Q: The target is an EexN family lipoprotein from Enterobacteriaceae: MKSLKYILMGITVLTAAACNAEPEVKTAEWYMQHHDEVLAKYKECKAAQDNSYGGTGYSDDCKNVLKASNQIKDPDFIKALNKVRLEYAKEILNK

The starting antibody Fv, numbered sequentially along each chain, is: VH: QVQLQHSGGGLEQPGGSLRISCAASGFIFSKIGMSWVRQAPGKGLQWVSTISGDGSRTHYADSVRGRFTVSRDTSKNMVYLQMNSLRVEDTALYYCVKHFDNFEFWGQGTLVTVSS VL: DIQMTQSPATLSVSPGETVTLSCRASQSVGDELAWYRHKAGQAPMILVSGASRRASGAPARFSGSGYGTEFTLTITSLQSEDFAVYYCLQYDDFPLTFGQGTKVEVK

In silico complex, binder last:
Amino acid sequence: MKSLKYILMGITVLTAAACNAEPEVKTAEWYMQHHDEVLAKYKECKAAQDNSYGGTGYSDDCKNVLKASNQIKDPDFIKALNKVRLEYAKEILNK
Amino acid sequence: QVQLQHSGGGLEQPGGSLRISCAASGFIFSKIGMSWVRQAPGKGLQWVSTISGDGSRTHYADSVRGRFTVSRDTSKNMVYLQMNSLRVEDTALYYCVKHFDNFEFWGQGTLVTVSS
Amino acid sequence: DIQMTQSPATLSVSPGETVTLSCRASQSVGDELAWYRHKAGQAPMILVSGASRRASGAPARFSGSGYGTEFTLTITSLQSEDFAVYYCLQYDDFPLTFGQGTKVEVK
């Protein structure tokens, strides 16, 4: 749905406040509340997981995306995710 | 559709070597990691080794590290497990496993027997 | 290494019953847990991944739940093909580790 931006605070920040936001590390709990972000990243993260198959071979951000994808109970989300999963499966199996 | 065809099993003596193979079809091989899992007689499943889809990362169970080497040949859609310095406890049915979201497939397995 | 402990070791039940199998991890694995059914003479079959996501092709009577260290597989209305050995697998970190298995057998 949305992203958060951070402004570096301090004397220098006052002159550059609008441009020095660092990306927030997104938790699985954050993704539970941002369903559209999970759907948007699912294919990329699942592909990274499938390439490495578990362990630490793919990013913590993707681990959190995939964890949220498994825990969100909203029926509309589950329906949308299943469409994304089918598209991904077709891409892997059709080649 | 997806198929994993095993080959290369058999009988070896302790200290010997053997290579087992798994031929993959029905999916984009280079994008998918592959694992070897074994089951010794009367025992449960044991993970042995994993190789990433691009082959850049390999992982081994402690019991086989330094003795076994997993590899893949993308031009032939093959995964290999080279088993050196074989021990009696390596006797097992060896499965190759393709991992993919909800479509994980196991080969039929190939038997490796290590005995004097 | 992450130890996976399954309980019970053996479960004797009748067809049509509902059963729950347990799997405990020695440290948190988040939701990176899968369940397999293994019938003698066949390759293992994945039932659940992500702790709770039923695998494609797995019958609807299988459901998984859990997070962190405690996981369950529930089988409603057991069928003849469900008398088998069941394994959990954690795939959070290498080495990947299976539980020791739960044998579900006919009473």

A: All structures and outcomes here are computed predictions, not measurements.

Q: Heavy Ile28 packs against target Ile92, heavy Glu104 grazes target Tyr53, and light Phe94 rests on target Gly54 and Gly55. Are heavy p.Ile28Thr, heavy p.Glu104Asp and light p.Phe94Tyr together expected to enhance or reduce affinity?

A: Neither. Thr28 and Tyr94 add hydrogen bonds to target backbone, but Asp104 loses contact and heavy Asp101 loses its salt bridge to target Arg85. Gains and losses may cancel, and the start remains the working design.

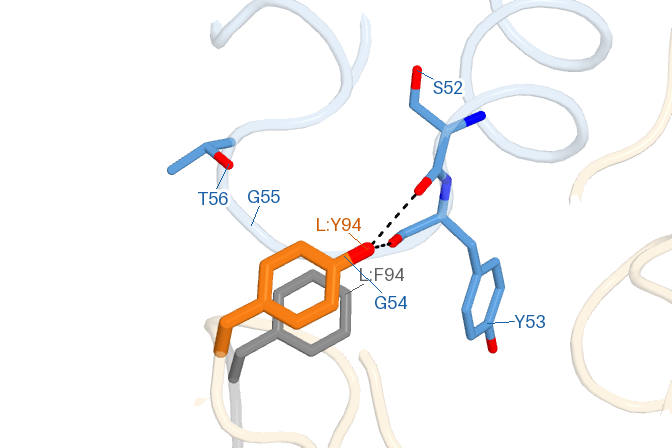
Light p.Phe94Tyr beside target Ser52 to Thr56, with the old side chain gray, the new orange and the target blue. Each close-up shows one of several predicted models, with close polar atoms joined by dashes; the discussion ignores those that don't recur across predictions.

Q: Heavy Phe100 packs against target Tyr88, Ala89 and Ile92. Does heavy p.Phe100Pro, paired with light p.Phe94Tyr, destabilize the association?

A: Yes, predicted stability falls, and no reliable pose emerges. Tyr94 was tolerated before, so proline, which constrains the backbone, is the likelier cause.

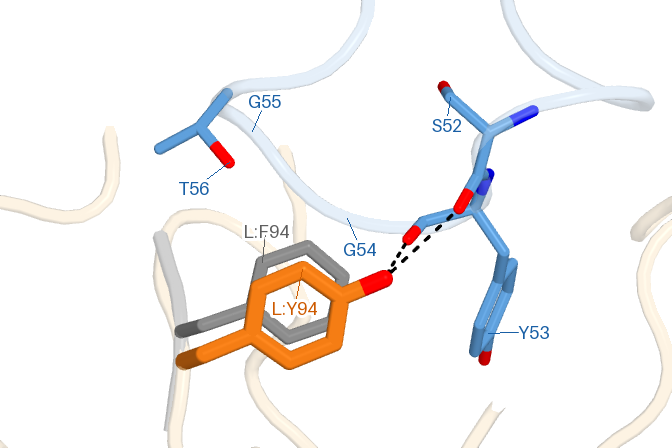
Light p.Phe94Tyr with target Ser52 to Thr56.

Q: Heavy Gly26 skims target Leu93, heavy Ile32 meets target Ile92, and heavy Asp101 bonds with target Tyr42, Lys46 and Arg85. Do heavy p.Gly26Ser, p.Ile32Tyr and p.Asp101Glu hold the target more firmly?

A: No, much less firmly in the prediction. The placement is uncertain, so the cause is unclear, though larger side chains may fit poorly.

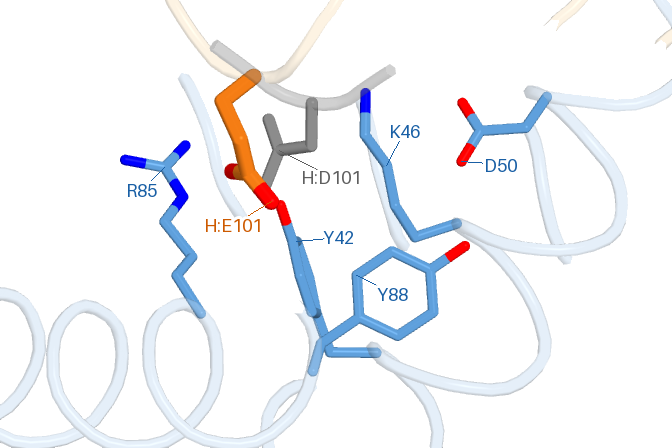
Heavy p.Asp101Glu with target Tyr42, Lys46 and Arg85.

Q: Light Asp31 and Arg53 hydrogen-bond to target Asn70, with Arg53 also near target Arg85; light Leu96 touches target Tyr53. How does light p.Asp31Ala, p.Arg53Tyr and p.Leu96Tyr stack up against the working design?

A: Behind it in predicted binding. Both tyrosines find hydrogen bonds, but Ala31 loses contact and the salt bridges to target Lys63 vanish, which may outweigh them.

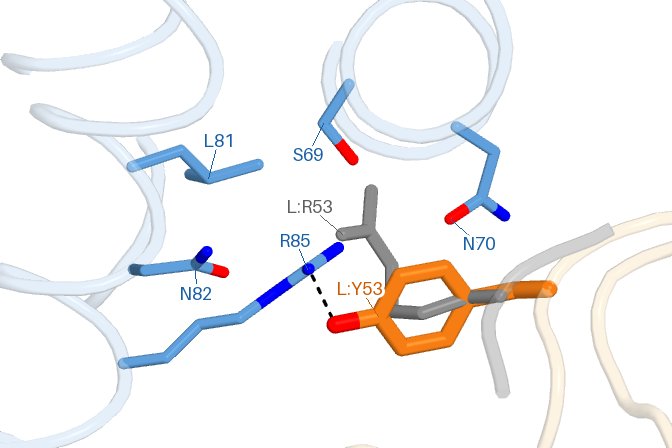
Light p.Arg53Tyr with target Asn70 and Arg85.

Q: Heavy Lys31 lies on target Ile92, light Glu32 bonds with target Tyr58 and Lys63, and light Ser52 has no lasting contact. Does heavy p.Lys31Leu with light p.Glu32His and p.Ser52Gln retain, exceed or fall short of the working design's binding?

A: It is predicted to fall short. Leu31 keeps the packing, while His32 and Gln52 only brush the target. Lys63 again loses its acidic partners, a plausible cost.

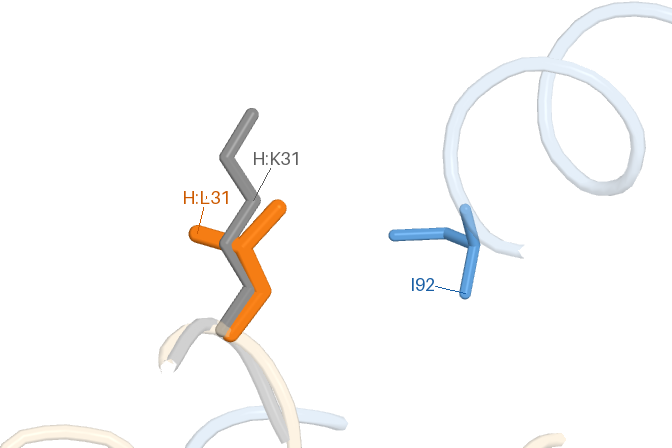
Heavy p.Lys31Leu with target Ile92.

Q: Heavy Ile28 and Gly33 make backbone hydrogen bonds to target Ile92 and Asp50 respectively; light Asp31 touches target Lys67. Should heavy p.Ile28Phe, heavy p.Gly33Asp and light p.Asp31Lys enhance or reduce affinity?

A: A large reduction is expected, with no dependable pose. Asp33 near Asp50 and Lys31 near Lys67 could each bring repulsion.

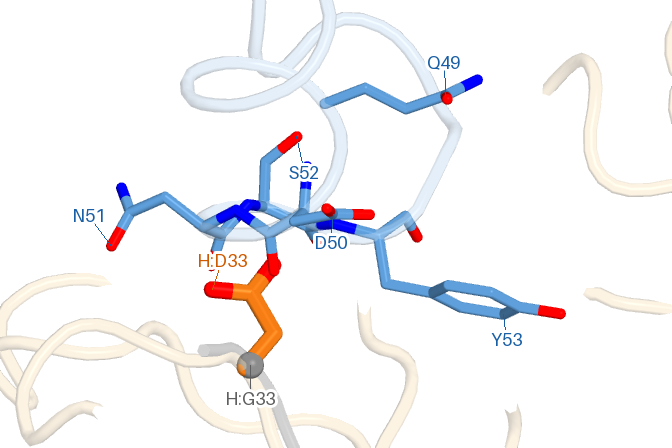
Heavy p.Gly33Asp, overlaid on the earlier pose, with target Asp50 and Asn51.

Q: Take heavy Gly33 by target Asp50, heavy Asp101 by target Lys46 and Arg85, and light Phe94 on the target's glycines. Do heavy p.Gly33Ala, heavy p.Asp101His and light p.Phe94Met destabilize the association?

A: Yes, it is modelled as less stable. Ala33 keeps the backbone bond, but Met94 touches only lightly and His101 trades its salt bridges for a bond to target Gln49. The Lys63 bridges also go, so lost charge pairing probably matters.

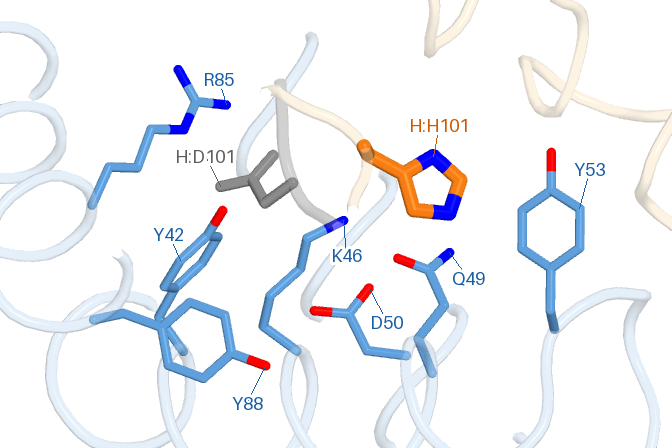
Heavy p.Asp101His with target Lys46, Gln49 and Arg85.

Q: Heavy Ile28 and Phe100 both contact target Ile92, and light Asp31 bonds to target Asn70. Is the target held more firmly with heavy p.Ile28Thr, heavy p.Phe100Val and light p.Asp31Asn?

A: No, the predicted hold is far weaker. With the pose unresolved, contacts cannot show which mutation is responsible.

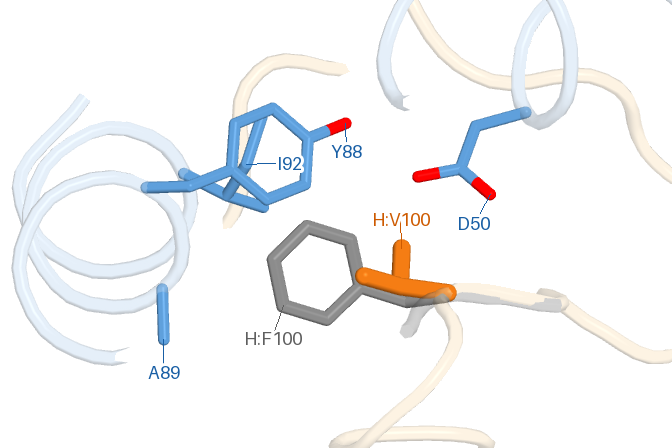
Heavy p.Phe100Val with target Tyr88, Ala89 and Ile92.

Q: Heavy Asp54 bonds to target Asn51, light Tyr91 to target Gly55, and light Asp92 to target Lys63. How does heavy p.Asp54Glu with light p.Tyr91Phe and p.Asp92Thr compare?

A: Roughly level in predicted binding, so it is not kept. Glu54 still reaches Asn51, and Phe91 preserves the backbone bond. Thr92 gives up a salt bridge, perhaps affordable because light Glu32 still pairs with Lys63.

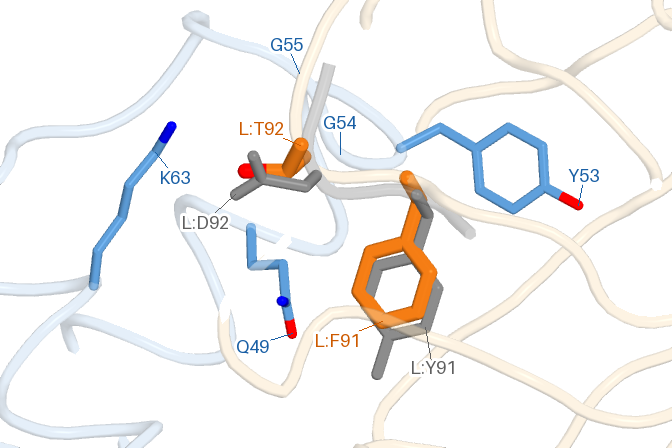
Light p.Tyr91Phe and p.Asp92Thr with target Gly54, Gly55 and Lys63.

Q: Heavy Phe27 packs on target Ile92, and light Arg53 contacts target Asn70 and Arg85. Does heavy p.Phe27His with light p.Arg53Ile retain, exceed or fall short of current binding?

A: The prediction falls short and gives no trustworthy pose. Histidine may suit the hydrophobic contact less, and isoleucine's side chain cannot hydrogen-bond to Asn70.

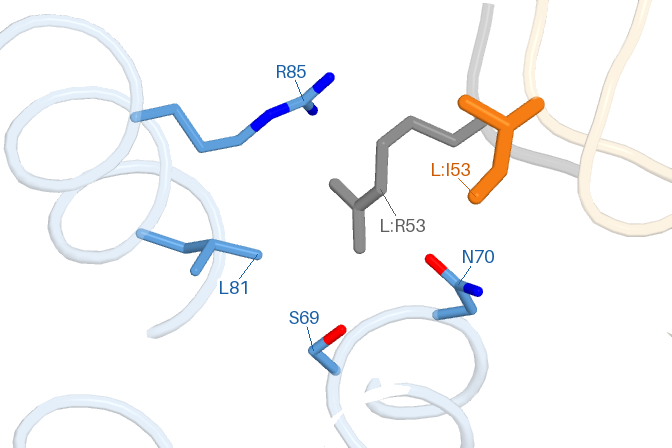
Light p.Arg53Ile with target Asn70 and Arg85.

Q: Heavy Gly33 sits against target Asp50, and light Phe94 against target Gly54 and Gly55. Are heavy p.Gly33Tyr and light p.Phe94Gly expected to enhance or reduce affinity?

A: To reduce it sharply, leaving the pose uncertain. Tyrosine may crowd a close backbone approach, while glycine removes a packing surface.

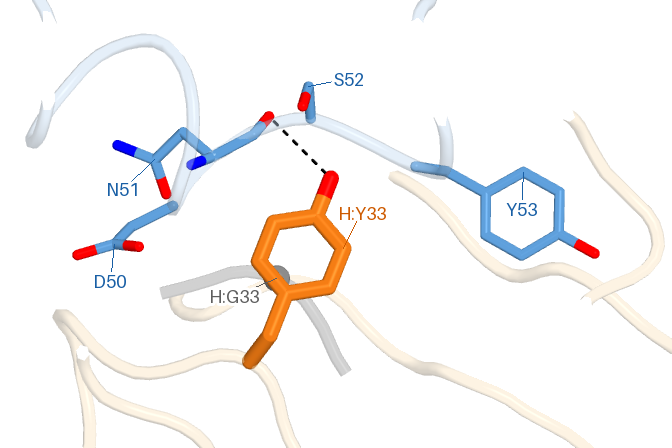
Heavy p.Gly33Tyr with target Asp50 to Tyr53.

Q: Heavy Ile28 packs on target Ile92, and light Arg53 lies near the like-charged target Arg85. Do heavy p.Ile28Thr and light p.Arg53Ser destabilize the association?

A: No, predicted stability rises, and this becomes the working design. Thr28 keeps the packing and hydrogen-bonds to target Asn94 and the Glu91 and Ile92 backbone. Ser53 just reaches target Asn70. Added bonds and reduced repulsion may both help, although other mutants lacking Arg53 fared worse.

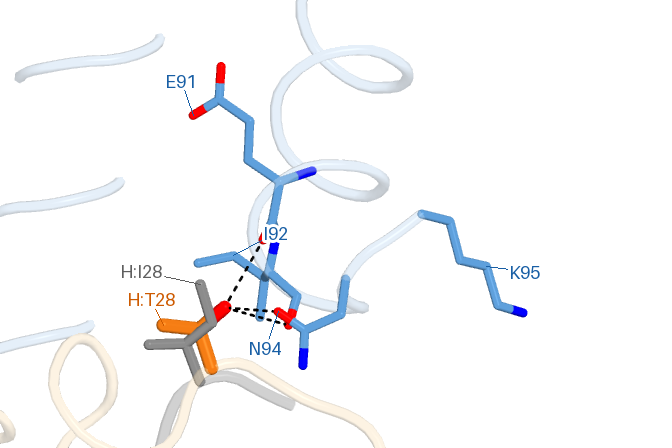
Heavy p.Ile28Thr with target Glu91, Ile92 and Asn94.

Q: Heavy Ile32 touches target Ile92, heavy Gly53 bonds to target Asn51 through its backbone, and light Ser52 is unengaged. Do heavy p.Ile32Thr, heavy p.Gly53Asn and light p.Ser52Gln hold the target more firmly?

A: Yes, more firmly as modelled, and all are carried forward. Thr32 still packs, Asn53 adds side-chain bonding and packing with Asn51, and Gln52 bonds to target Asn70's backbone. Heavy Gly33 switches from target Asp50 to Asn51. The new amides probably suit these polar partners.

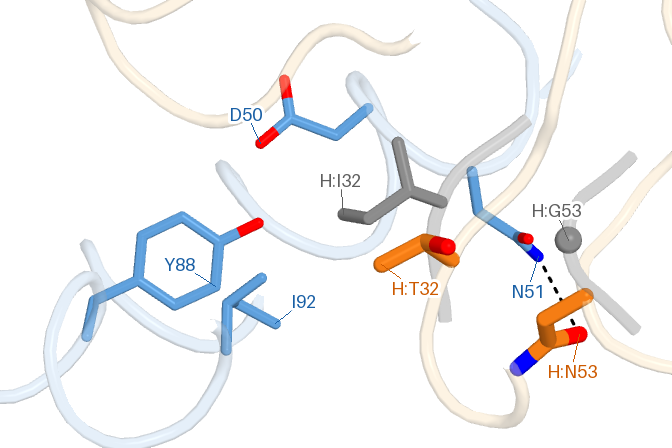
Heavy p.Ile32Thr and p.Gly53Asn with target Asn51 and Ile92.

Q: Heavy Phe100 now packs against target Tyr88, Ala89, Ile92 and Leu93, and light Gln52 bonds to target Asn70. How does heavy p.Phe100Pro with light p.Gln52Arg stack up?

A: Far behind in predicted binding, without a credible pose. Proline again accompanies a loss, perhaps by distorting the loop, though arginine could contribute.

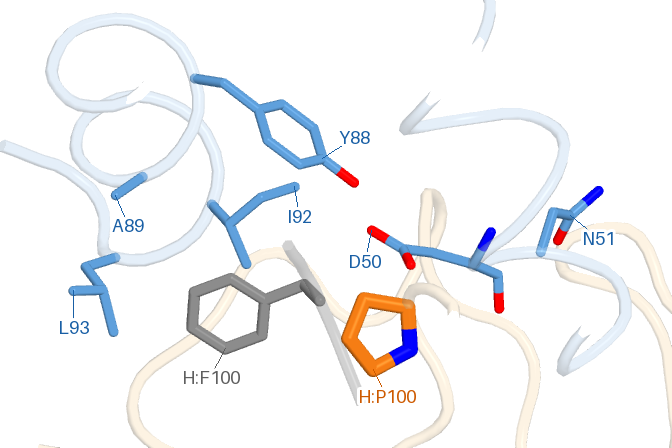
Heavy p.Phe100Pro, overlaid on the earlier pose, with target Tyr88, Ile92 and Leu93.

Q: Heavy His99 packs on target Tyr53, heavy Phe100 on the target's Ile92 helix, and light Tyr91 on target Gly54. Does heavy p.His99Tyr and p.Phe100Val with light p.Tyr91Gln retain, exceed or fall short of current binding?

A: It is computed to fall far short, with no settled pose. Tyr99 might crowd the target's loop, but the cause cannot be isolated.

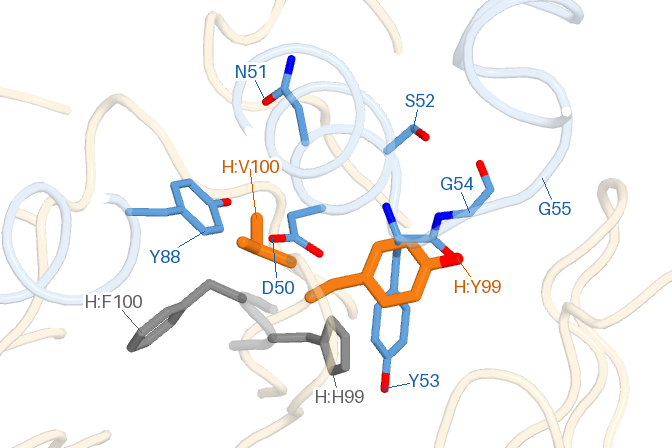
Heavy p.Phe100Val and p.His99Tyr, overlaid on the earlier pose, with target Asp50, Tyr53 and Tyr88.

Q: Heavy Ser52 grazes target Asn51, while heavy His99 and Phe100 touch target Tyr53 and Ile92 respectively. Should heavy p.Ser52His, p.His99Lys and p.Phe100Val enhance or reduce affinity?

A: They are expected to enhance it, giving a new working design. His52 packs on target Ser52 and Gly57, and Val100 on target Ile92 and Leu93. Lys99 forms a salt bridge with target Asp50, which may outweigh its closeness to target Lys46. Valine's effect apparently depends on the accompanying mutations.

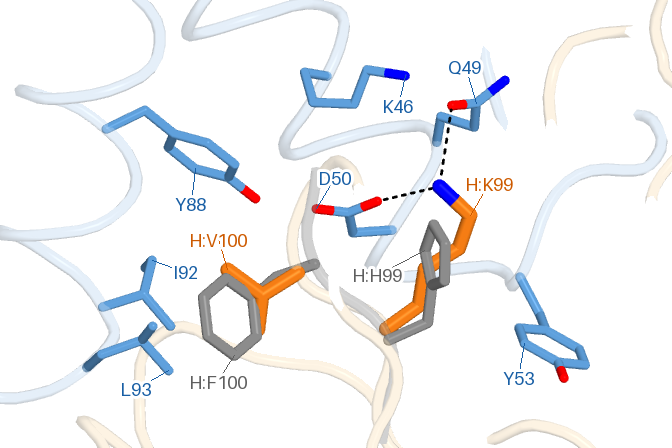
Heavy p.Phe100Val and p.His99Lys with target Asp50, Tyr53, Ile92 and Leu93.

Q: Heavy Thr50 touches target Ser52, and light Tyr91 and Phe94 cover target Gly54 to Thr56. Does heavy p.Thr50Met with light p.Tyr91His and p.Phe94Trp destabilize the association?

A: Yes, greatly, according to the prediction. His91 loses packing on Gly54, yet Met50 keeps its contact and Trp94 adds target Ser52. The contacts do not explain so large a drop.

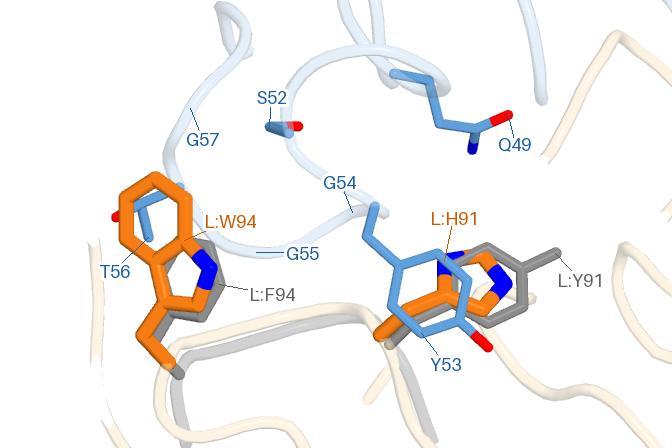
Light p.Phe94Trp and p.Tyr91His with target Ser52 to Gly57.

Q: Heavy His52 packs on target Ser52 and Gly57, heavy Phe105 on target Leu93, and light Asp92 pairs with target Lys63. Do heavy p.His52Phe, heavy p.Phe105Tyr and light p.Asp92Tyr hold the target more firmly?

A: No, about as firmly in the prediction, so the working design stands. Phe52 adds packing on target Asn51, Tyr105 loosens from Leu93, and Tyr92 keeps the backbone bond without the salt bridge. These changes may offset one another.

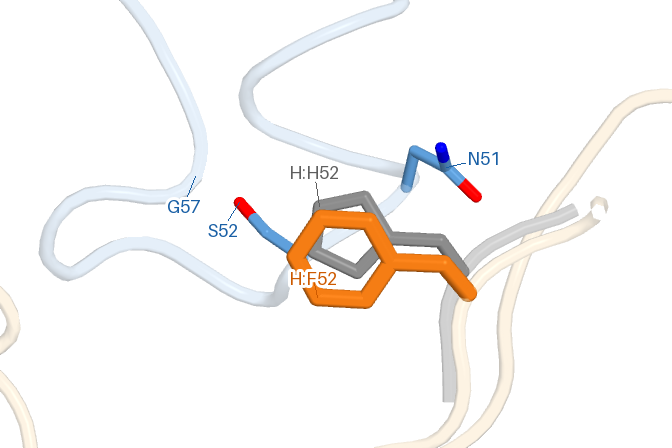
Heavy p.His52Phe with target Asn51, Ser52 and Gly57.

Q: Which design is best overall?

A: The one carrying heavy p.Ile28Thr, p.Ile32Thr, p.Ser52His, p.Gly53Asn, p.His99Lys and p.Phe100Val, with light p.Ser52Gln and p.Arg53Ser. It has a confidently modelled interface and is predicted to bind far better than the start: VH: QVQLQHSGGGLEQPGGSLRISCAASGFTFSKTGMSWVRQAPGKGLQWVSTIHNDGSRTHYADSVRGRFTVSRDTSKNMVYLQMNSLRVEDTALYYCVKKVDNFEFWGQGTLVTVSS VL: DIQMTQSPATLSVSPGETVTLSCRASQSVGDELAWYRHKAGQAPMILVSGAQSRASGAPARFSGSGYGTEFTLTITSLQSEDFAVYYCLQYDDFPLTFGQGTKVEVK

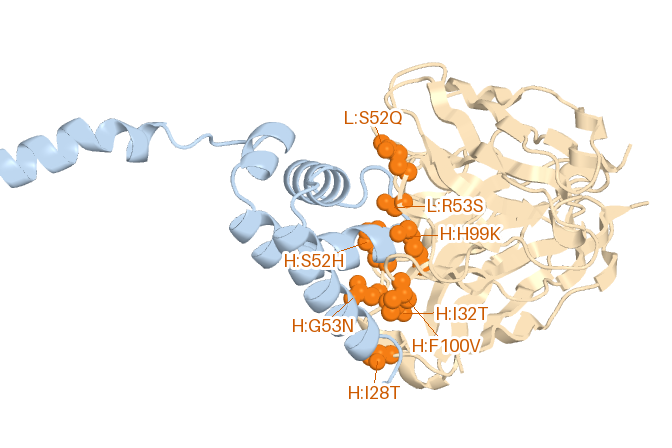
The final complex, target pale blue and binder pale orange, with mutated side chains as orange spheres.

Q: What does this target want from a binder?

A: The predictions favor covering target Ile92 and Leu93 with hydrophobic side chains at heavy 27 and 100, with threonine at heavy 28 bonding to nearby backbone. Target Tyr53 is enclosed by both chains, and the neighboring glycines suit phenylalanine or tyrosine at light 91 and 94.

They also favor complementary charges: heavy Asp101 for target Lys46 and Arg85, heavy Lys99 for target Asp50, and light Glu32 for target Lys63, whereas light Asp92's charge looks dispensable. Target Asn51 and Asn70 suit polar partners such as heavy Asn53, light Asp31 and light Ser53.

They disfavor proline at heavy 100, bulk or acid at heavy 33, and leaving target Lys63 unpaired. Because the mutations come in groups, each preference is an inference.